The target is an acylphosphatase from Alphaproteobacteria, a small enzyme that hydrolyses acyl phosphates.

Target sequence: MIKKTSIKIVHIFITGRVQGVSYRWWFQKEAEKKKIIGWVRNRTSNRVEAEIAGDESNINEMIKNCKSGPLLAEVENVVINSVDQLTQVNKNIKGIKILETI

The binder is an antibody Fv, with its heavy chain (HC) and light chain (LC) each numbered sequentially.

Starting design: VH: EVQLVQSGAEVKKPGESLKISCKGSGYSITEDVIGWVRQMPGKGLEWMGYIQPKISFARYSEKFKVQVTISADKSISTAYLQWSSLKASDTAMYYCARIHDGPSLSYELDVWGQGTLVTVSS VL: DIVMTQTPLSLSVTPGQPASISCRSSQSLVDSQGITFLHWYLQKPGQSPQLLIYEVSNRFSGVPDRFSGSGSGTDFTLKISRVEAEDVGVYYCMQSMYKSATFGQGTKVEIK

In silico complex, binder last:
Amino acid sequence: MIKKTSIKIVHIFITGRVQGVSYRWWFQKEAEKKKIIGWVRNRTSNRVEAEIAGDESNINEMIKNCKSGPLLAEVENVVINSVDQLTQVNKNIKGIKILETI
Amino acid sequence: EVQLVQSGAEVKKPGESLKISCKGSGYSITEDVIGWVRQMPGKGLEWMGYIQPKISFARYSEKFKVQVTISADKSISTAYLQWSSLKASDTAMYYCARIHDGPSLSYELDVWGQGTLVTVSS
Amino acid sequence: DIVMTQTPLSLSVTPGQPASISCRSSQSLVDSQGITFLHWYLQKPGQSPQLLIYEVSNRFSGVPDRFSGSGSGTDFTLKISRVEAEDVGVYYCMQSMYKSATFGQGTKVEIK
């Protein structure tokens, strides 16, 4: 049986009052519910940065949810920096990794 | 070990200015939220407001909005509570406490400072 | 502001007996993701407040299992299954959901 996979990869920046409100851990929890893999981190420029991969409909829903974020966040914008599509992803990558702030 | 260390007790007269401090020990407060809580003598706890040191964003409860200034200096891991003109009614214990930017999404105050007693007497 | 109402305001307990403290909020403390923003603190005599229970029922690190929290929506309970001398102090509930956090009035627990 041939498995058809529609994998979308996005690189995003989230701006606003998004640091110090547990945004990265909210992001991890929300993305993992949707079987999304990748990473998230704070940037020293007061932004949250992420690169995530998953089923296209789940990625689109995740981006929509990022406009709200956790309760105390006040998101100004979710900037899609790049979009890509793949037929397969590296299965050794699991969940969402929270990276060091740069 | 994560600690919040507050400046020492103060005895002041009405009309004087004051700035008390809350310093992170064993960690940097930059990534967290630091809140301030007042306890008047023999009374309960009152939320005053908070600061996000990374972006210098402060939010105040309505009661304290014009009474105090909340600020931080992230280069020295320190938050501040400041009065430009103290009143006798400002006599209280003042605590700082943190909301950790971590896995919990419920915004509890997990680490508290030891408190700073401020006495304002005529 | 959200009003947090504790009952009773004072509680005198025989050592080894259970205690129960009620906290009621004027509005729901549950967000759209099912997170409940209700916490319990203990202030022992002469000390800073300390976190006991977060998010209704999660014991903070080092808190004995004789402390338990329950409730939902607007009604919450802190229980101590067997009160010990070290449990004396003032217990506060707190909501952290809205722009201005608020505490309950406090419940003073004493040993009789």
């Amino acid at each position: 049986m041939i498995k058809k996979t529609s994998i979308k990869i996005v690189h995003i920046f989230i701006t606003g009052r998004v640091q110090g409100v547990s945004y990265r851990w909210w992001f991890q929890k929300e993305a993992e519910k949707k079987k999304i893999i990748g990473w998230v981190r704070n940037r020293t420029s007061n932004r949250v940065e992420a690169e995530i991969a998953g089923d296209e409909s789940n990625i689109n829903e995740m981006i929509k949810n990022c406009k709200s974020g956790p309760l105390l966040a006040e998101v100004e914008n979710v900037v899609i920096n790049s979009v890509d599509q793949l037929t397969q992803v590296n299965k050794n990558i699991k969940g969402i990794k929270i990276l060091e702030t740069i | 070990e994560v600690q919040l260390v507050q400046s020492g007790a103060e005895v002041k007269k009405p009309g004087e200015s004051l700035k008390i401090s809350c310093k992170g020990s064993g960690y940097s407060i930059t990534e967290d939220v630091i809140g301030w809580v007042r306890q008047m003598p023999g009374k309960g706890l009152e939320w005053m407001g908070y600061i996000q040191p990374k972006i210098s964003f402060a939010r105040y409860s309505e009661k304290f909005k014009v009474q105090v200034t909340i600020s931080a200096d992230k280069s020295i891991s320190t938050a501040y509570l400041q009065w430009s003109s103290l009143k006798a009614s400002d006599t209280a214990m003042y605590y700082c406490a943190r909301i950790h930017d971590g896995p919990s999404l419920s915004y509890e105050l997990d680490v508290w400072g030891q408190g700073t007693l401020v006495t304002v007497s005529s | 502001d959200i009003v947090m109402t504790q009952t009773p305001l004072s509680l005198s307990v025989t050592p080894g007996q259970p205690a129960s403290i009620s906290c009621r909020s004027s509005q729901s403390l549950v967000d759209s993701q099912g997170i409940t923003f209700l916490h319990w603190y203990l202030q022992k005599p002469g000390q800073s407040p300390q976190l006991l229970i977060y998010e209704v029922s999660n014991r903070f690190s080092g808190v004995p299992d004789r402390f338990s929290g329950s409730g939902s929506g607007t009604d919450f309970t802190l229980k101590i299954s067997r009160v010990e001398a070290e449990d004396v102090g003032v217990y506060y509930c707190m909501q952290s959901m809205y722009k201005s956090a608020t505490f309950g009035q406090g419940t003073k627990v004493e040993i009789k």

The site spans two target loops, around Arg17 to Ser22 and Gly69 to Glu74, and a helix bearing Arg24, Trp25 and Trp26. Every structure here is predicted and every outcome computed; nothing is measured. Each candidate is built on and compared with the reference, the best design so far.

## Candidate 1: HC Q52L/LC F37Y

HC Gln52 in CDR-H2 hydrogen-bonds to the target's Gln19 backbone, while LC Phe37 in CDR-L1 rests against target Leu71. The pair is predicted to bind better than the start and becomes the reference. Leu52 now lies against target Arg17, and Tyr37 keeps the Leu71 contact. Neither change can be credited alone.

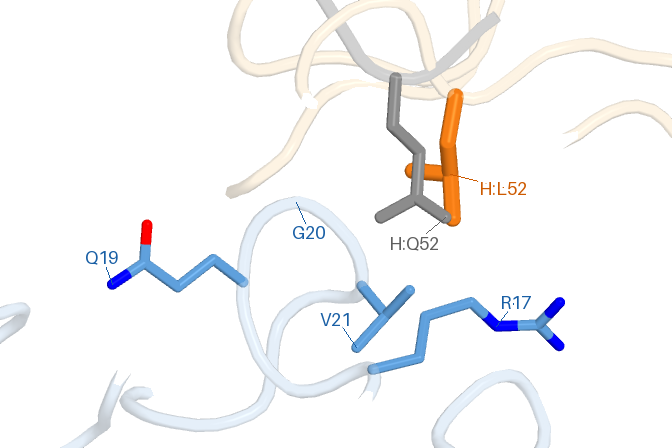
HC Q52L, with the old side chain gray, the new one orange, and target Arg17, Gln19, Gly20 and Val21 blue. Each close-up shows one of several predicted models, with close polar atoms joined by dashes; the discussion ignores those that don't recur across predictions.

## Candidate 2: HC D101F

Asp101 in CDR-H3 touches target Gly20, hydrogen-bonds to the Ser22 backbone and forms a salt bridge with Arg24. With D101F, predicted binding weakens sharply. No reliable pose emerges, but a phenyl ring can replace neither polar interaction.

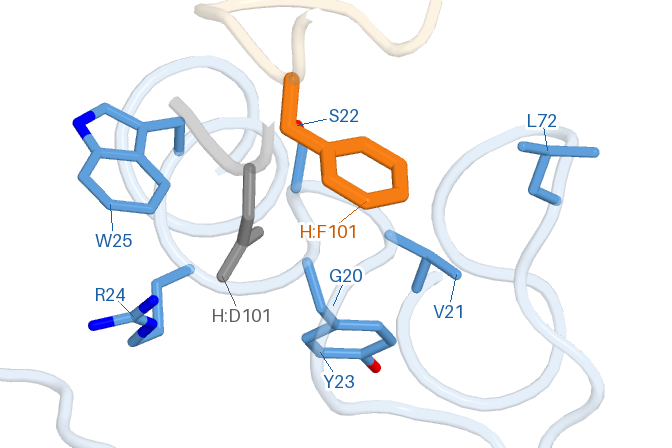
HC D101F overlaid on the reference pose, near target Gly20, Ser22 and Arg24.

## Candidate 3: HC D101S

Serine replaces the same aspartate, the partner of target Ser22 and Arg24. Our model estimates that D101S diminishes binding. The new contacts are uncertain. Serine is unlikely to crowd anything, which suggests that the carboxylate itself matters.

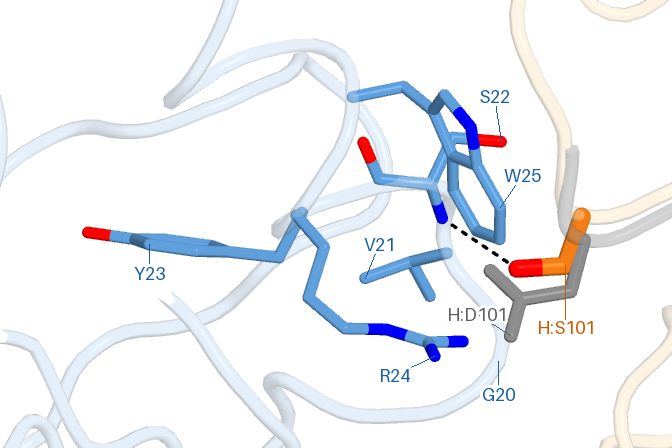
HC D101S beside target Gly20, Ser22 and Arg24.

## Candidate 4: HC D101Y

Tyrosine takes Asp101's place opposite target Arg24. In the D101Y variant, predicted recognition is far poorer than in the reference. The pose is unresolved; a hydroxyl on a bulky ring probably cannot stand in for a compact negative charge.

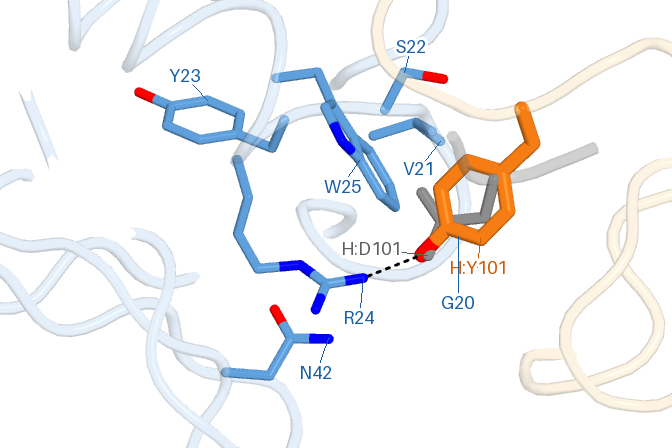
HC D101Y with target Ser22, Arg24 and Asn42.

## Candidate 5: HC G102A

Gly102 in CDR-H3 hydrogen-bonds through its backbone to target Ser22. With G102A applied, binding is expected to be greatly reduced. The complex cannot be placed reliably. Even a methyl group may crowd this spot or disfavor a backbone shape that glycine allows.

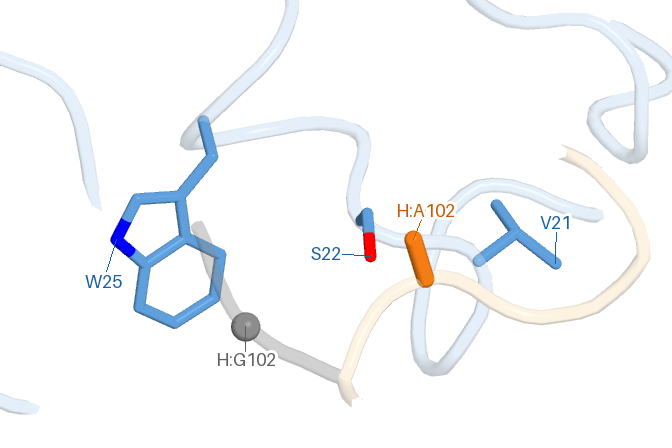
HC G102A overlaid on the reference pose, near target Val21, Ser22 and Trp25.

## Candidate 6: LC Q33D

Gln33 in CDR-L1 lies against target Trp26 and hydrogen-bonds to both it and the Gly69 backbone. Q33D sends computed binding far below the reference, leaving no dependable geometry. Aspartate is shorter and lacks the amide's hydrogen-bond donor, so it probably cannot bridge both partners.

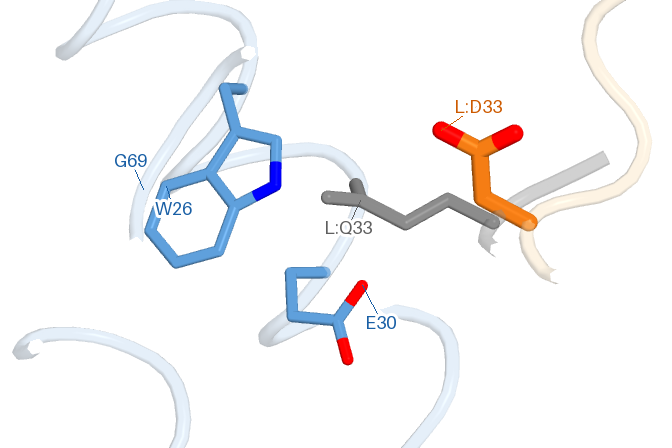
LC Q33D overlaid on the reference pose, near target Trp26, Glu30 and Gly69.

## Candidate 7: HC G102W

The largest side chain replaces Gly102, whose backbone bonds to target Ser22. Against the reference, G102W is predicted to be far worse. Its placement is unclear, but the shared result with alanine suggests little tolerance for any side chain here.

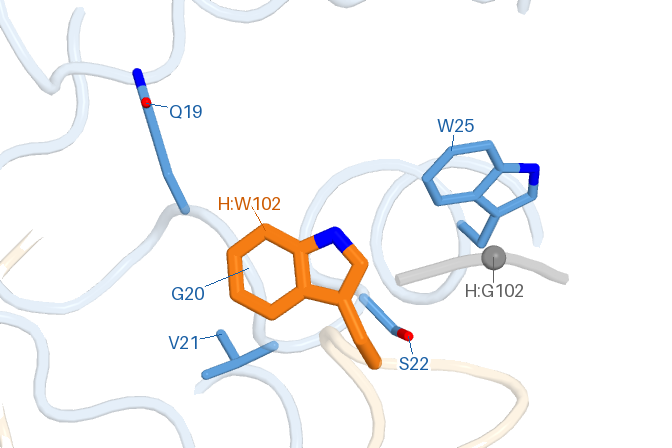
HC G102W overlaid on the reference pose, near target Gln19, Ser22 and Trp25.

## Candidate 8: HC Y107K

Tyr107 in CDR-H3 nestles against target Leu71 and Leu72 and hydrogen-bonds to the backbones of Val21 and Leu72. With Y107K, modelled binding weakens greatly. No trustworthy pose results. Flexible, charged lysine seems a poor substitute for a ring that covers leucines while positioning a hydroxyl.

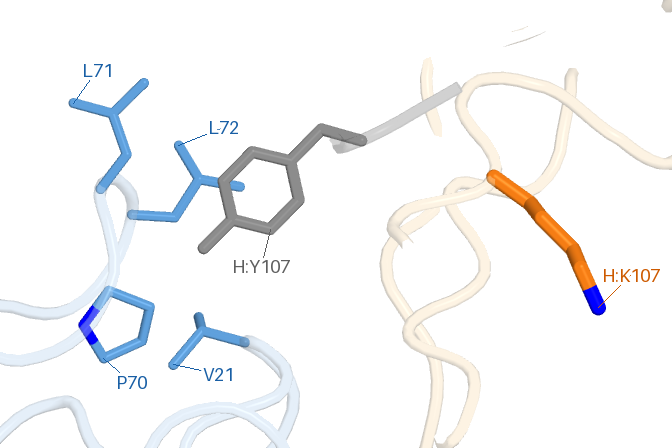
HC Y107K overlaid on the reference pose, near target Val21, Leu71 and Leu72.

## Candidate 9: HC D101H

Histidine replaces Asp101, which pairs with target Arg24. Our model estimates that D101H diminishes binding severely, and it settles on no pose. All three rings fare worse than serine, suggesting that bulk compounds the loss of charge.

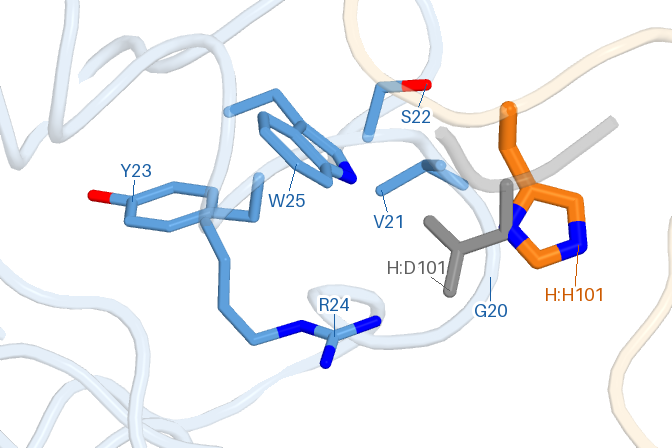
HC D101H beside target Gly20, Ser22 and Arg24.

## Candidate 10: HC L105G

Leu105 in CDR-H3 leans on Trp25 and Trp26 of the target helix. In the L105G variant, computed recognition is much poorer than in the reference. The arrangement is uncertain, but glycine likely gives up hydrophobic contact and loosens the loop.

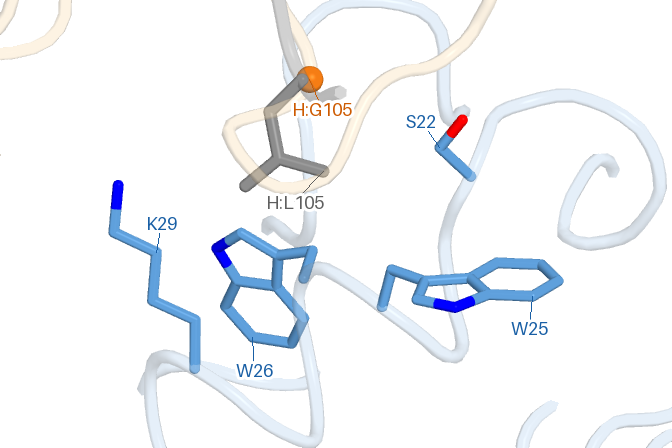
HC L105G overlaid on the reference pose, near target Trp25 and Trp26.

## Candidate 11: HC Y50R

Tyr50 in CDR-H2 only grazes target Arg17 and Leu72. With Y50R applied, binding is expected to fall steeply. There is no firm pose to inspect, though a positive charge near Arg17 could be repelled.

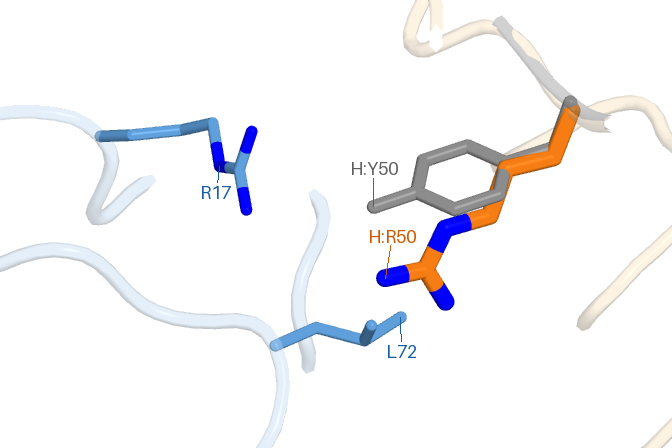
HC Y50R overlaid on the reference pose, near target Arg17 and Leu72.

## Candidate 12: HC K54F

Lys54 in CDR-H2 lies along target Gln19 and hydrogen-bonds to it. K54F puts predicted binding far below the reference. The new contacts cannot be trusted, but phenylalanine's inability to donate that bond may explain the loss.

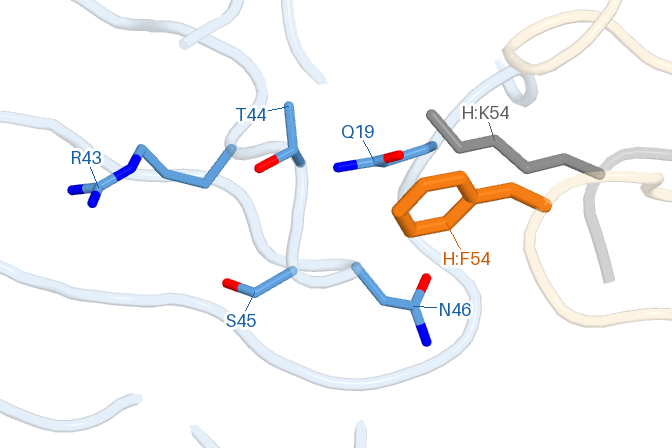
HC K54F with target Gln19, Arg43 and Asn46.

## Candidate 13: HC P103G

Pro103 in CDR-H3 sits against target Trp25. The prediction for P103G is far worse than for the reference, with no well-defined complex. Proline plausibly supplies both a surface for the indole and stiffness for the loop.

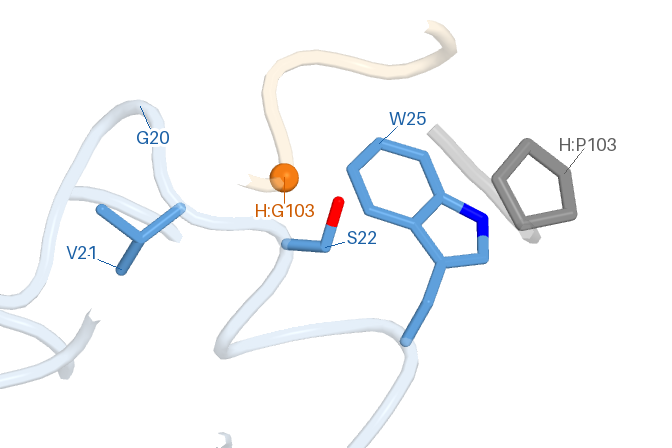
HC P103G overlaid on the reference pose, near target Ser22 and Trp25.

## Candidate 14: HC H100E

His100 in CDR-H3 makes only glancing contact with target Ser22. With H100E, predicted binding improves, and the change joins the reference. Glu100 touches Ser22 just as lightly, so the contacts do not explain the gain.

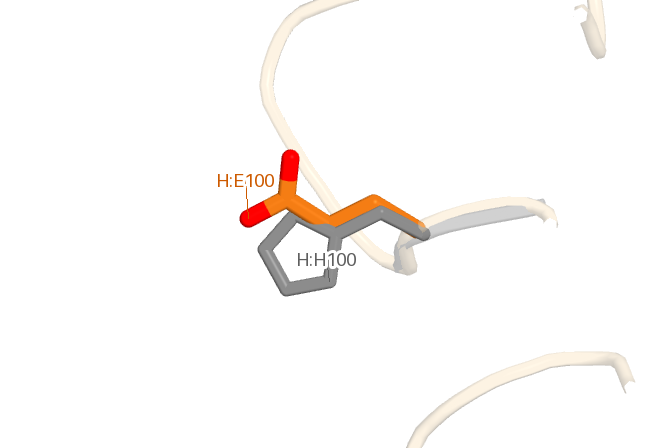
HC H100E, with no target residue close enough to be drawn.

## Candidate 15: HC L52M/I55R

In CDR-H2, Leu52 contacts target Arg17, Gly20 and Val21 in the current reference, and Ile55 also meets Arg17. Our model estimates that L52M/I55R leaves binding about the same, so the reference stays. Met52 retains Arg17 and Val21. Arg55 hydrogen-bonds to the target's Gly16 backbone and touches Asn46, but brings positive charge near Arg17. Gains and costs may cancel.

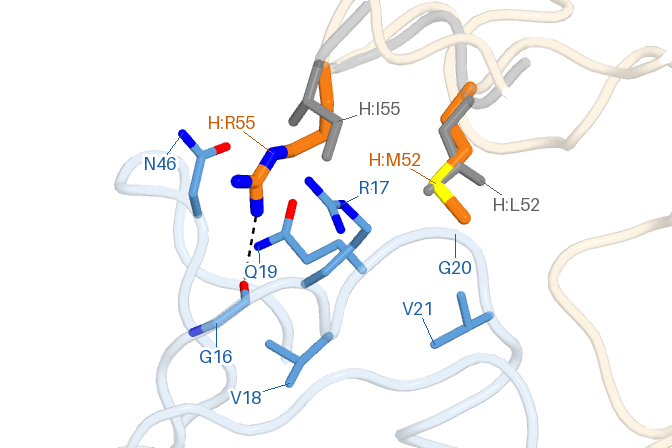
HC L52M/I55R with target Gly16, Arg17, Val21 and Asn46.

## Candidate 16: HC F57D

Phe57 in CDR-H2 rests against target Arg17. In the F57D variant, predicted recognition is greatly improved, making it the new reference. Asp57 forms a salt bridge with Arg17, and HC Tyr50 now presses against that arginine and hydrogen-bonds to it. Charge pairing appears to suit this spot better than aromatic contact.

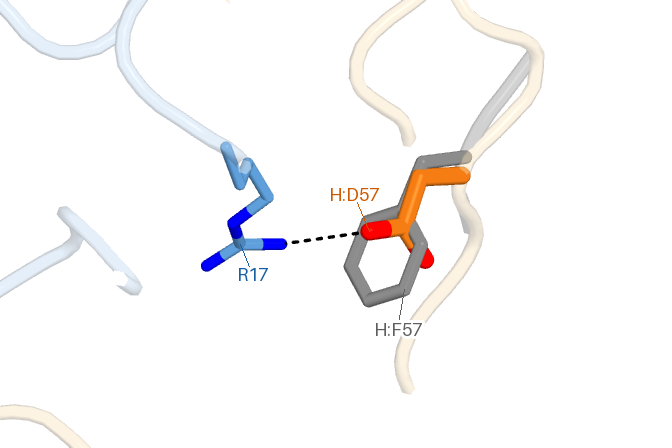
HC F57D beside target Arg17.

## Candidate 17: LC Y37W

Tyr37 in CDR-L1 lies against target Leu71. With Y37W applied, binding is expected to be reduced. Trp37 still meets Leu71, but LC Gln33 loses its bond to the target's Gly69 backbone, and HC Asp57 comes near the like-charged target Glu74. The larger ring may shift the fit.

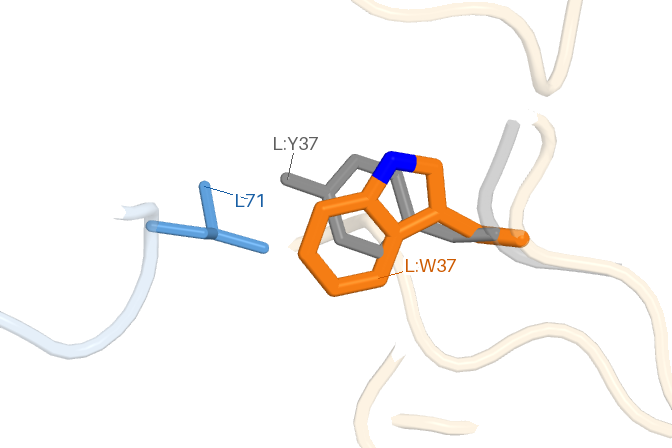
LC Y37W beside target Leu71.

## Candidate 18: HC L52R/L105F

Leu52 currently touches target Arg17 and Gly20, while Leu105 touches target Trp25 and Trp26. L52R/L105F drops computed binding far below the reference. Phe105 keeps both tryptophans and adds target Lys29. Arg52 meets target Val21 but sits near Arg17, which loses its contacts with HC Tyr50. Repulsion is a plausible cause, although neither change is tested alone.

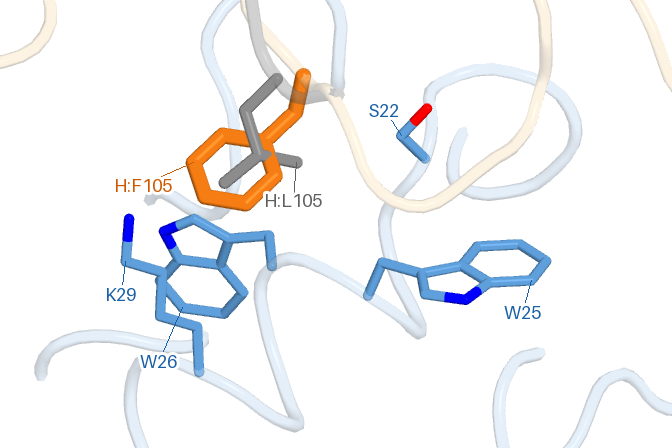
HC L105F with target Trp25, Trp26 and Lys29.

## What the predictions favor

The best design is candidate 16, carrying HC Q52L/F57D/H100E and LC F37Y. It is predicted to bind far better than the start, with a confidently modelled interface.

Final design: VH: EVQLVQSGAEVKKPGESLKISCKGSGYSITEDVIGWVRQMPGKGLEWMGYILPKISDARYSEKFKVQVTISADKSISTAYLQWSSLKASDTAMYYCARIEDGPSLSYELDVWGQGTLVTVSS VL: DIVMTQTPLSLSVTPGQPASISCRSSQSLVDSQGITYLHWYLQKPGQSPQLLIYEVSNRFSGVPDRFSGSGSGTDFTLKISRVEAEDVGVYYCMQSMYKSATFGQGTKVEIK

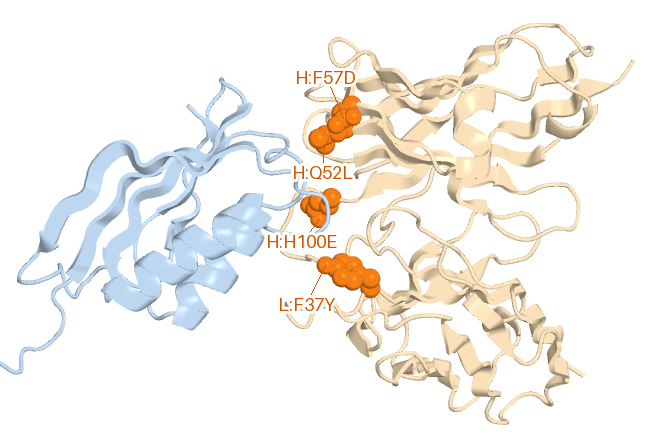
The whole final complex, with the target pale blue, the binder pale orange and side chains that differ from the start as orange spheres.

The predictions favor compact acids opposite the target's arginines: HC Asp57 for Arg17 and HC Asp101 for Arg24. Uncharged HC Tyr50, Leu52 and Ile55 surround Arg17, while HC Arg59 pairs with target Glu74. Glutamate is preferred to histidine at HC 100, for unclear reasons, although its backbone bonds to target Ser22 in the final model.

CDR-H3 does best with Gly102 beside target Ser22, nonpolar Pro103 and Leu105 against the tryptophan patch, and Tyr107 linking the two target loops. Long hydrogen-bonding side chains are favored at HC 54 and LC 33, facing target Gln19 and Trp26 respectively. At LC 37, against target Leu71, tyrosine is preferred to tryptophan.

The predictions argue against bulk or lost charge at HC 101, side chains at HC 102, and glycine at HC 103 or 105. They also suggest caution with added positive charge near target Arg17, since no candidate carrying it improves on its reference.